Mutating a minibinder against CutA

The target is the divalent-cation tolerance protein CutA from Actinomycetes.

Target sequence: MTEYVQVVTTTDSEHAAGELARGVVDARLGACVQVVPIRSFFRWEGGVQDEQEWQLQIKTSRDRVAELREHLEEQHNYDVPEIIAVPIVTGNDEYLSWVKEETTP

Starting binder sequence: PSEEEIRAMLIKLIERSLRKAVTFVNDMAEHGVDPELVEEYRQQIEALAEAAEDEGLSIAELQELLAQLFQLNYVMRRIFKAHLEAQ

Predicted complex (target, then binder):
């Protein structure tokens, strides 16, 4: 069982990523959001696309994940956004305690 | 899922997509996208919002409306991204 989760979502501009990241932290739905430029390859309309995107890596508490997901679905600039949650199986104890503190409403 | 559940889901998605469209066109205006283009998008959003107020729409008509909203938001997003990259 995991008490901490990393939620990952992706958007198409640094501006959109920044707006979304600020909103997540301000709402105490994530303790830390890392924004990483990425290169995405996917099939679309018969061809493989090659796109620049920005990935948000959100550190949060398990009990906040449902509300975080709803927040991202509402605030995301995509109509159908990628939103994926992965468990944090272990980490530095002081860091994870801080994550819990910062995601307590 | 029942027809009532499908209808409720489509209405929720349409309303969410409309809210995103409004936010998007306002962001485009704030960042200096061509005012004539912004006004054209505002008019399209208003027309889709008015169409969405019709309580008599069939499921097929709701699906068509949602597809139009998805397409509008996709186009606005691509234009805004290109605008920001040119800055």

All structures and binding outcomes here are computed predictions, with no experimental affinity data behind them.

Round 1 makes Arg16→Ala in the binder's first helix, where the arginine lies against target Glu73 and forms salt bridges with it and Glu74. Modelled in complex with the target, the variant is seemingly a weaker binder. Alanine keeps no steady contact, and binder Lys20 stops packing against Glu74. These glutamates probably need a long, positive partner. The starting sequence remains the working design, which is replaced only when a variant improves on it.

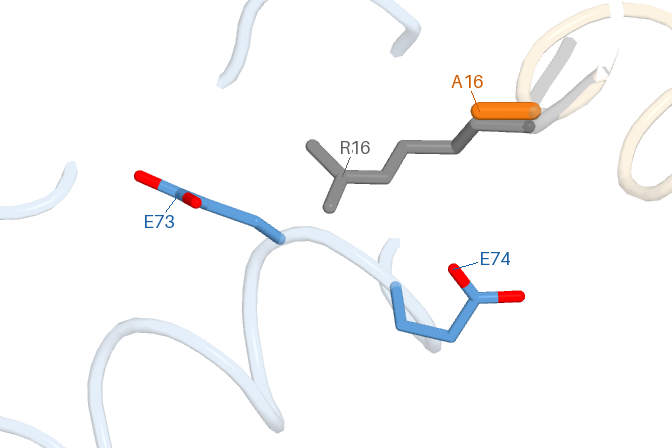
Arg16→Ala beside target Glu73 and Glu74, with the old side chain gray, the new one orange and target residues blue. Only one of the repeated predictions is pictured each time, with dashes for its possible hydrogen bonds; the text goes by what most predictions agree on, which may be fewer bonds.

Round 2 tries Ser17→Lys + Asn73→Tyr. These binder residues, on the first and third helices, both hydrogen-bond to target Asp79. Predicted binding deteriorates sharply, and no reliable bound arrangement emerges. Larger side chains may crowd the aspartate, though either mutation could be responsible.

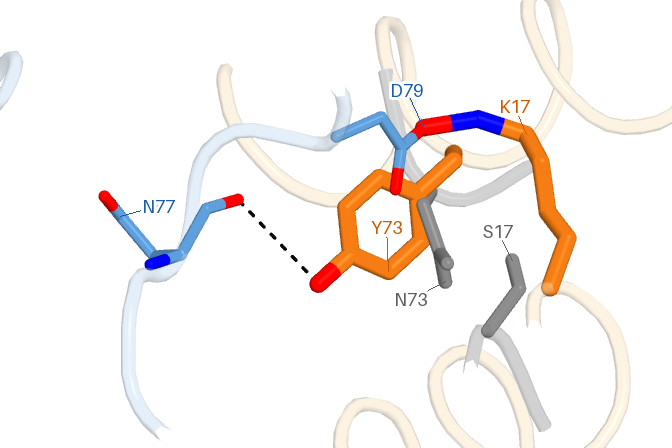
Ser17→Lys + Asn73→Tyr, with target Asn77 and Asp79.

Round 3 combines Asn73→Arg + Arg77→Tyr. Binder Asn73 bonds to target Asp79, while binder Arg77 rests against target Asp12, Asn77 and Tyr78 and pairs its charge with Asp12. The mutations are predicted to render the binder far less potent, and its position on the target becomes uncertain. Tyrosine cannot make the salt bridge, and an arginine added one turn away apparently does not compensate.

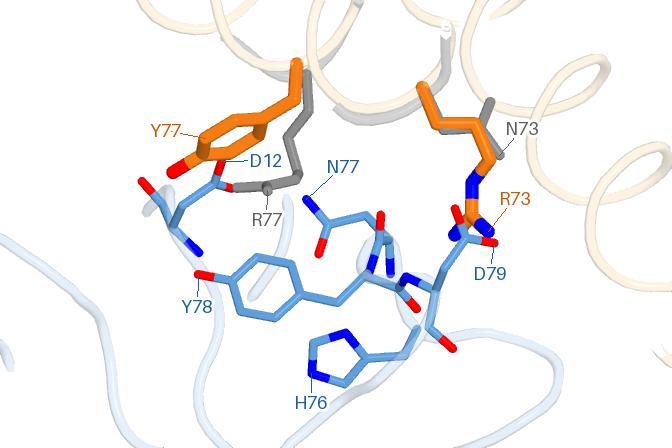
Asn73→Arg + Arg77→Tyr laid onto the earlier design's pose, with target Asp12, His76, Asn77, Tyr78 and Asp79.

Round 4 makes Thr23→Arg + Tyr41→Phe, in the first and second helices. Neither original residue touches the target consistently. The prediction is an improvement, and both mutations enter the working design. Arg23 forms a salt bridge with target Glu74 and hydrogen-bonds to its backbone, while binder Arg16 gives up its own bridge to Glu74. Binder Asp27 gains a hydrogen bond to target His15. Phe41 makes no steady contact, so the arginine is the likelier cause, although the two are not separated here.

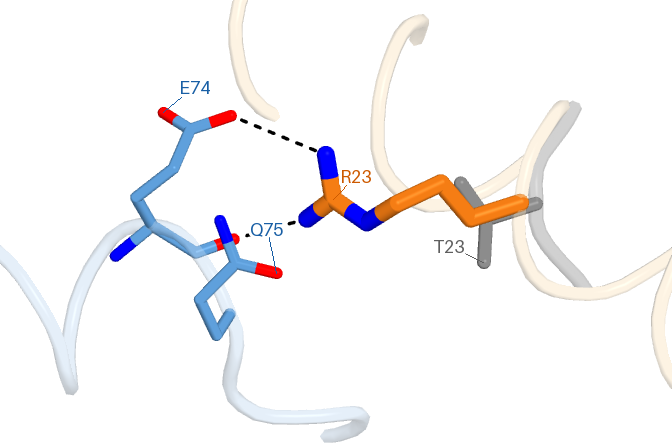
Thr23→Arg, with target Glu74 and Gln75.

Round 5 tests Pro35→Glu at a second-helix position with no steady target contact. The change is predicted to be affinity-neutral and is not kept. The glutamate also finds no partner, presumably because it sits too far from the target.

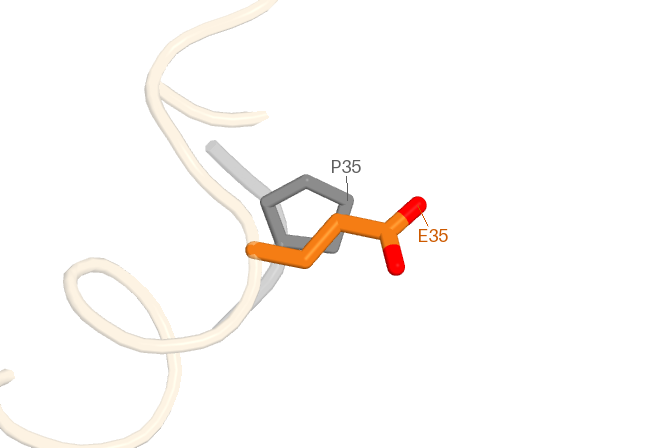
Pro35→Glu, with no target residue near enough to be drawn.

Round 6 tries Arg23→Glu + Phe24→Thr. The arginine holds target Glu74, and the phenylalanine lies against target Asn77. In the model, this variant appears to be a weaker binder. Glu23 only grazes target Gln75, Thr24 has no lasting contact, and the bond from binder Asp27 to target His15 disappears. Binder Arg16 resumes its bridge to Glu74. Charge repulsion at position 23 is plausible, but the threonine may also contribute.

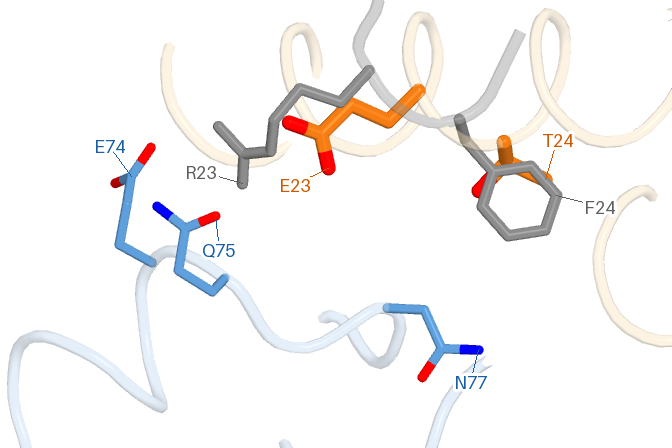
Arg23→Glu + Phe24→Thr, with target Glu74, Gln75 and Asn77.

Round 7 makes two conservative mutations in the first helix, Met9→Leu + Asp27→Glu. The methionine has no steady target contact, and the aspartate hydrogen-bonds to target His15. Computed binding holds roughly steady, so neither is retained. Glu27 preserves the bond, suggesting that either acid can reach the histidine. Binder His31 loses its packing on His15, while binder Asn73 settles against target Asp79.

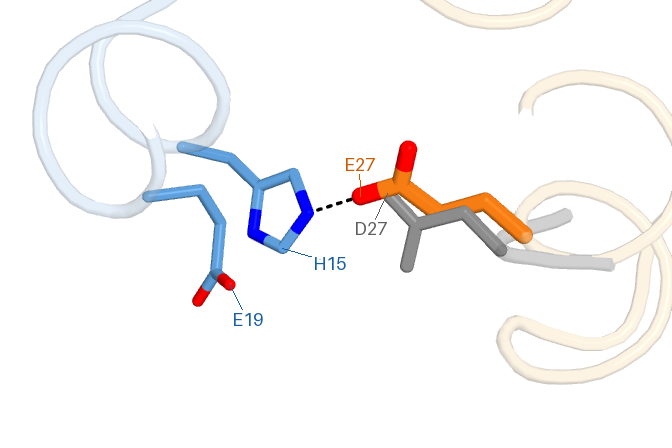
Asp27→Glu, with target His15 and Glu19.

Round 8 tests Arg23→Phe alone, replacing the residue that grips both the side chain and backbone of target Glu74. This is expected to render the binder less potent. The ring merely brushes target Glu19, and the return of binder Arg16's bridge to Glu74 does not make up the loss. Bulk without charge or hydrogen-bond donors seems insufficient here.

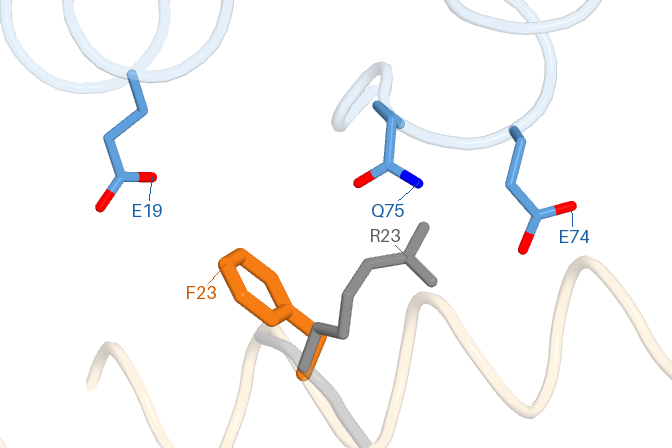
Arg23→Phe, with target Glu19, Glu74 and Gln75.

Round 9 makes Arg77→Asn, at the binder residue that spans target Asp12, Asn77 and Tyr78. The predicted result is a setback. The new asparagine hydrogen-bonds to the side chain and backbone of target Asn77, but the Asp12 salt bridge and the packing are gone. Arginine's reach and charge are probably worth more than these new bonds.

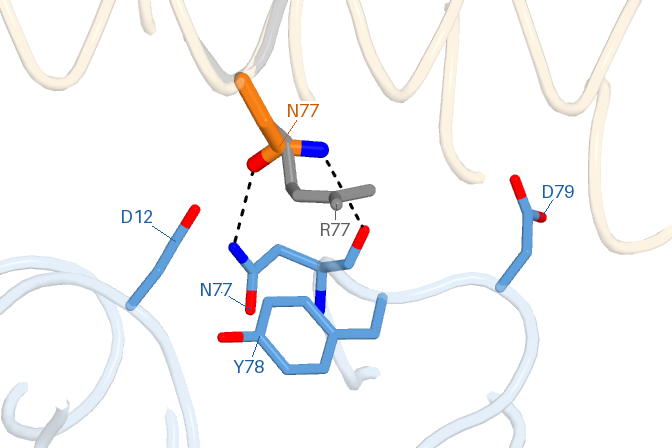
Arg77→Asn, with target Asp12, Asn77, Tyr78 and Asp79.

Round 10 pairs Arg23→Thr + Arg77→Glu, replacing the arginines that bridge to target Glu74 and Asp12, respectively. The change is predicted to be strongly affinity-reducing, and the model cannot place the binder with confidence. Removing two positive charges and adding a negative one near Asp12 probably suits this acidic surface poorly.

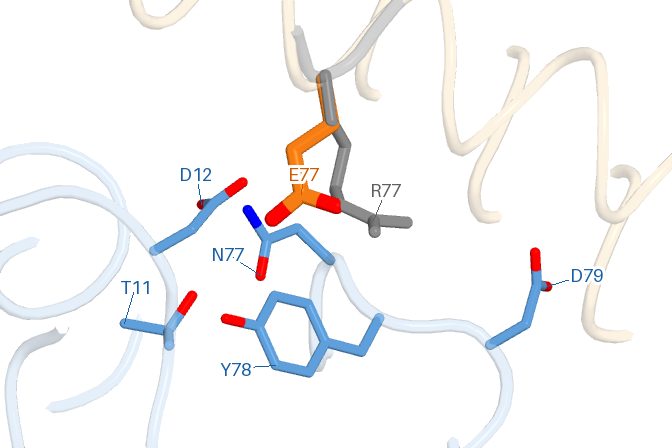
Arg77→Glu laid onto the earlier design's pose, with target Thr11, Asp12, Asn77, Tyr78 and Asp79.

Round 11 tries Lys20→Asn + Phe70→Arg. Binder Lys20 hydrogen-bonds to the backbone of target Glu73, His76 and Tyr78 and lies along Glu74, while binder Phe70 covers target Asp79 and Val80. The modelled variant is seemingly a much weaker binder, with no dependable docking position. Asparagine is probably too short to replace a lysine whose amino group serves three backbone oxygens, but the loss of the ring could matter too.

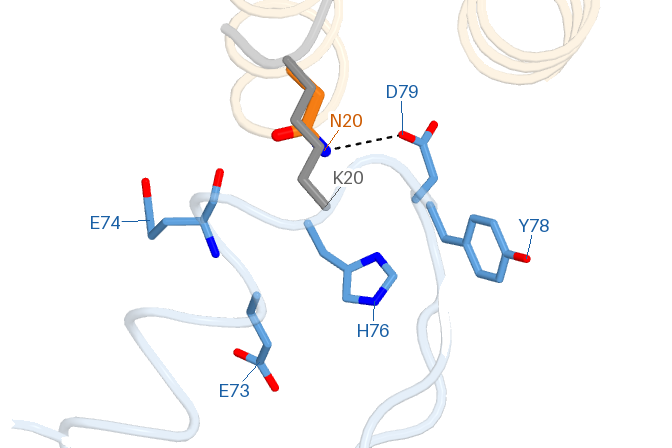
Lys20→Asn, with target Glu73, Glu74, His76, Tyr78 and Asp79.

Round 12 makes Phe24→Gln, where the binder's ring rests on target Asn77. Predicted binding improves, and Gln24 joins the working design. The glutamine scarcely reaches Asn77; elsewhere, binder Asn73 gains packing against target Asp79 and binder His31 leaves target His15. The same two shifts brought no benefit in round 7, so the contacts do not explain the gain. A polar side chain may simply suit these polar surroundings better.

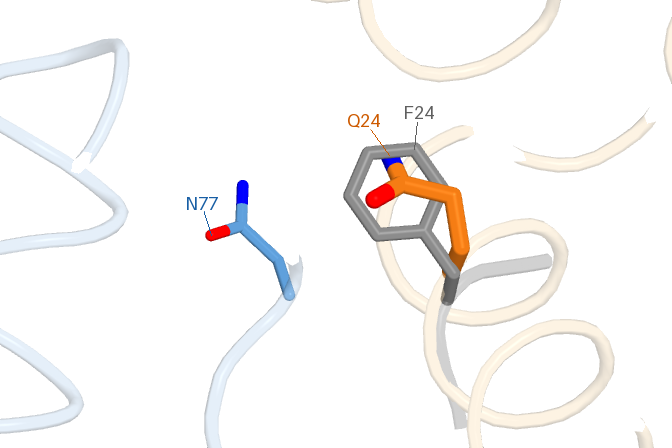
Phe24→Gln, with target Asn77.

Round 13 combines Arg16→Asn + Arg78→Phe. Binder Arg16 now lies against target Glu73 and Glu74 and bridges to Glu73, while binder Arg78, on the third helix, bridges to target Glu51. The pair is predicted to make the binder far less potent. Neither replacement holds a contact. Binder Arg23 also trades its Glu74 salt bridge for contacts with target Gln75, and binder Lys20 loses its packing on Glu74. The damage at position 16 echoes round 1, although the share due to position 78 is unknown.

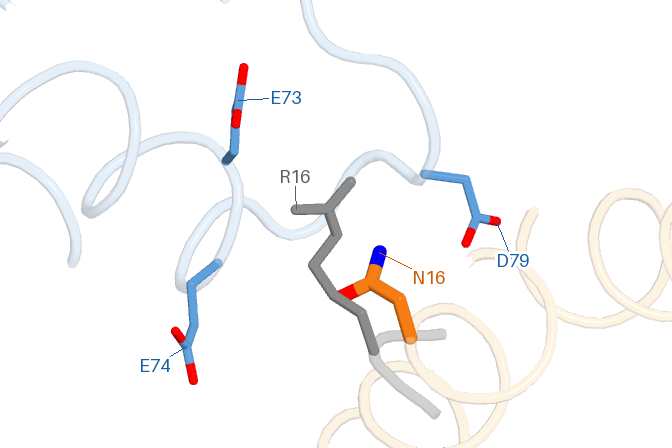
Arg16→Asn, with target Glu73, Glu74 and Asp79.

Round 14 tests Leu84→Phe near the end of the third helix, where the leucine sits against target His15. The computed outcome is a setback. Phenylalanine still packs there, but binder Asp27 loses its hydrogen bond to the same histidine. The larger ring may disturb the arrangement around His15.

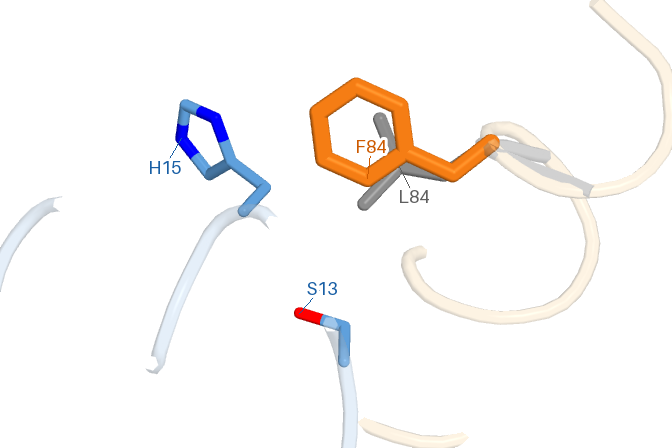
Leu84→Phe, with target Ser13 and His15.

Round 15 makes Tyr74→Phe, removing a hydroxyl from a third-helix residue that has no steady hold on the target. The change is predicted to be affinity-neutral and is left out. Phenylalanine makes no lasting contact either, so the hydroxyl appears dispensable.

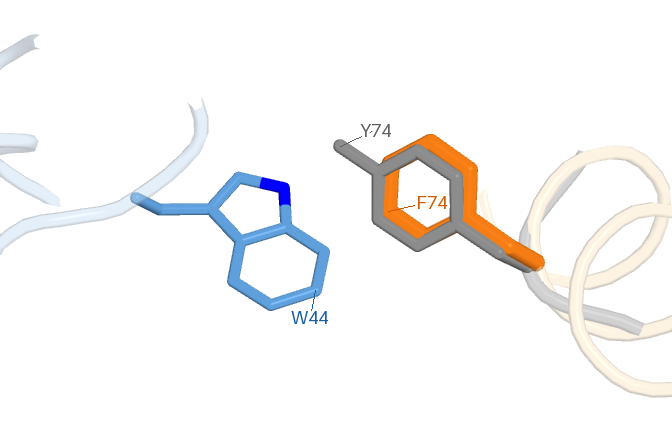
Tyr74→Phe, with target Trp44.

Round 16 tests Arg23→Glu by itself, at the binder position that bonds to target Glu74. In the modelled complex, the variant looks like a much weaker binder. Glu23 makes no steady contact, and binder Arg16 again picks up a bridge to Glu74. This time the loss belongs to position 23 alone, and probably reflects attraction turning into repulsion.

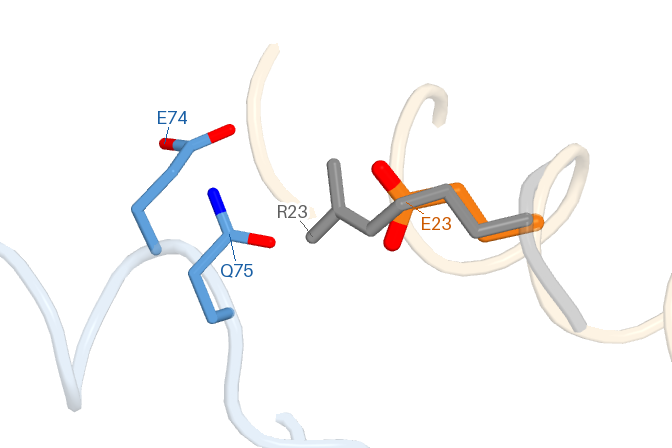
Arg23→Glu, with target Glu74 and Gln75.

Round 17 tries Arg23→Thr + Gln63→Arg. The first removes the Glu74-binding arginine, and the second alters a third-helix residue with no steady target contact. Predicted binding deteriorates. Neither new residue engages the target, and binder Arg16 swaps its packing on Glu74 for a salt bridge. The net charge is unchanged, which suggests that a positive charge must be placed where it can reach a partner.

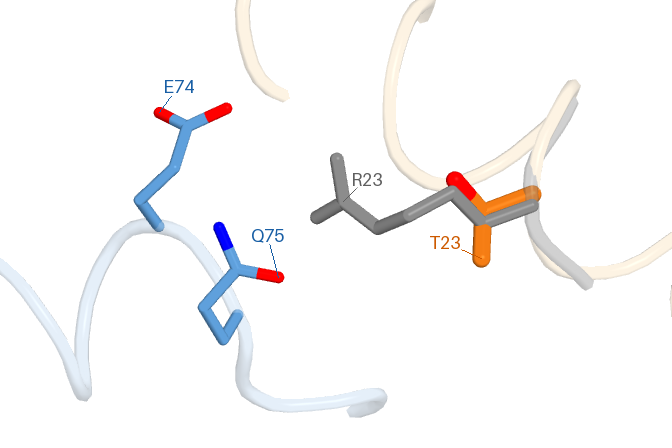
Arg23→Thr, with target Glu74 and Gln75.

Round 18 makes Phe70→His, at the binder ring that covers target Asp79 and Val80. The binder is predicted to be neither more nor less potent, and the mutation is not adopted. Histidine keeps the Asp79 contact but loses Val80. New salt bridges join binder Arg16 to target Glu70 and Glu74, and binder Lys81 to target Glu51, perhaps offsetting that loss.

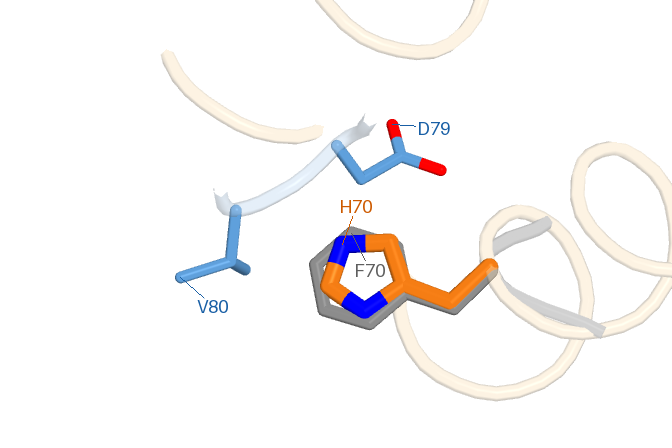
Phe70→His, with target Asp79 and Val80.

Round 19 tests Ser17→Asn, where the binder's serine hydrogen-bonds to target Asp79. The prediction is a large setback. Asparagine hardly touches Asp79, binder Asn73 loses its packing there, and binder Phe70 leaves target Val80. New salt bridges from binder Arg16 to target Glu70 and Glu74, and from binder Arg77 to Asp79, do not rescue it. Together with round 2, this suggests that position 17 has room only for a small side chain.

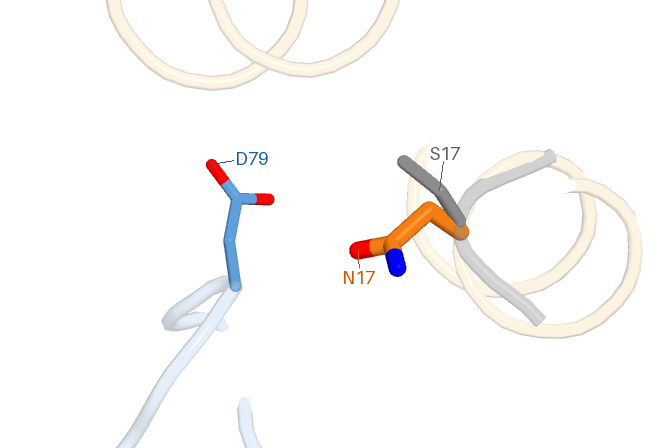
Ser17→Asn, with target Asp79.

The best design overall is the one from round 12, carrying Thr23→Arg + Phe24→Gln + Tyr41→Phe. It is predicted to bind far better than the starting design, and its interface is modelled with confidence.

Final binder sequence: PSEEEIRAMLIKLIERSLRKAVRQVNDMAEHGVDPELVEEFRQQIEALAEAAEDEGLSIAELQELLAQLFQLNYVMRRIFKAHLEAQ

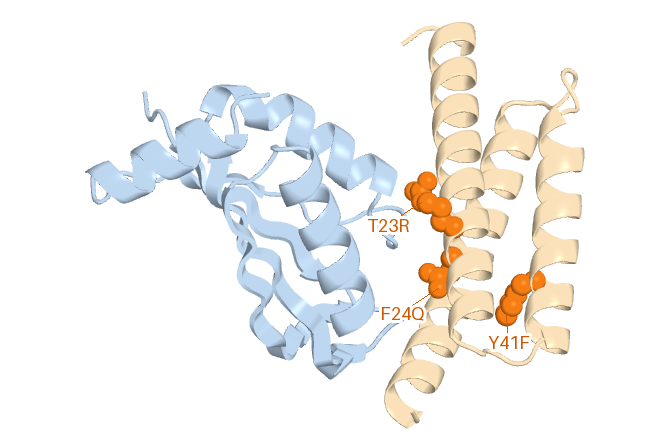
The whole final complex, with the target pale blue, the binder pale orange and the side chains that differ from the start as orange spheres.

The predictions favor a binder that meets CutA's acidic surface with long, positive side chains from its first and third helices. Binder Arg16 and Arg23 engage target Glu73 and Glu74, and binder Arg77 reaches target Asp12 while resting on Asn77 and Tyr78. Each of these arginines fares better than every single replacement tried. Binder Lys20, which bonds to the target backbone, and Arg78, which pairs with target Glu51, also look worth keeping, though they were changed only alongside other residues. Binder Arg19, Phe80 and Lys81 make contacts but remain untested.

Around target Asp79, the models favor a small hydrogen-bonding serine at binder position 17, supported by Asn73 and by a ring, phenylalanine or histidine, at 70. Beside target His15, they accept either acid at binder position 27 and prefer leucine to phenylalanine at 84. At binder position 24, they prefer glutamine to phenylalanine. They argue against shortening or neutralizing the key arginines, putting an acid at 23 or probably 77, and enlarging residue 17, even when new salt bridges appear elsewhere.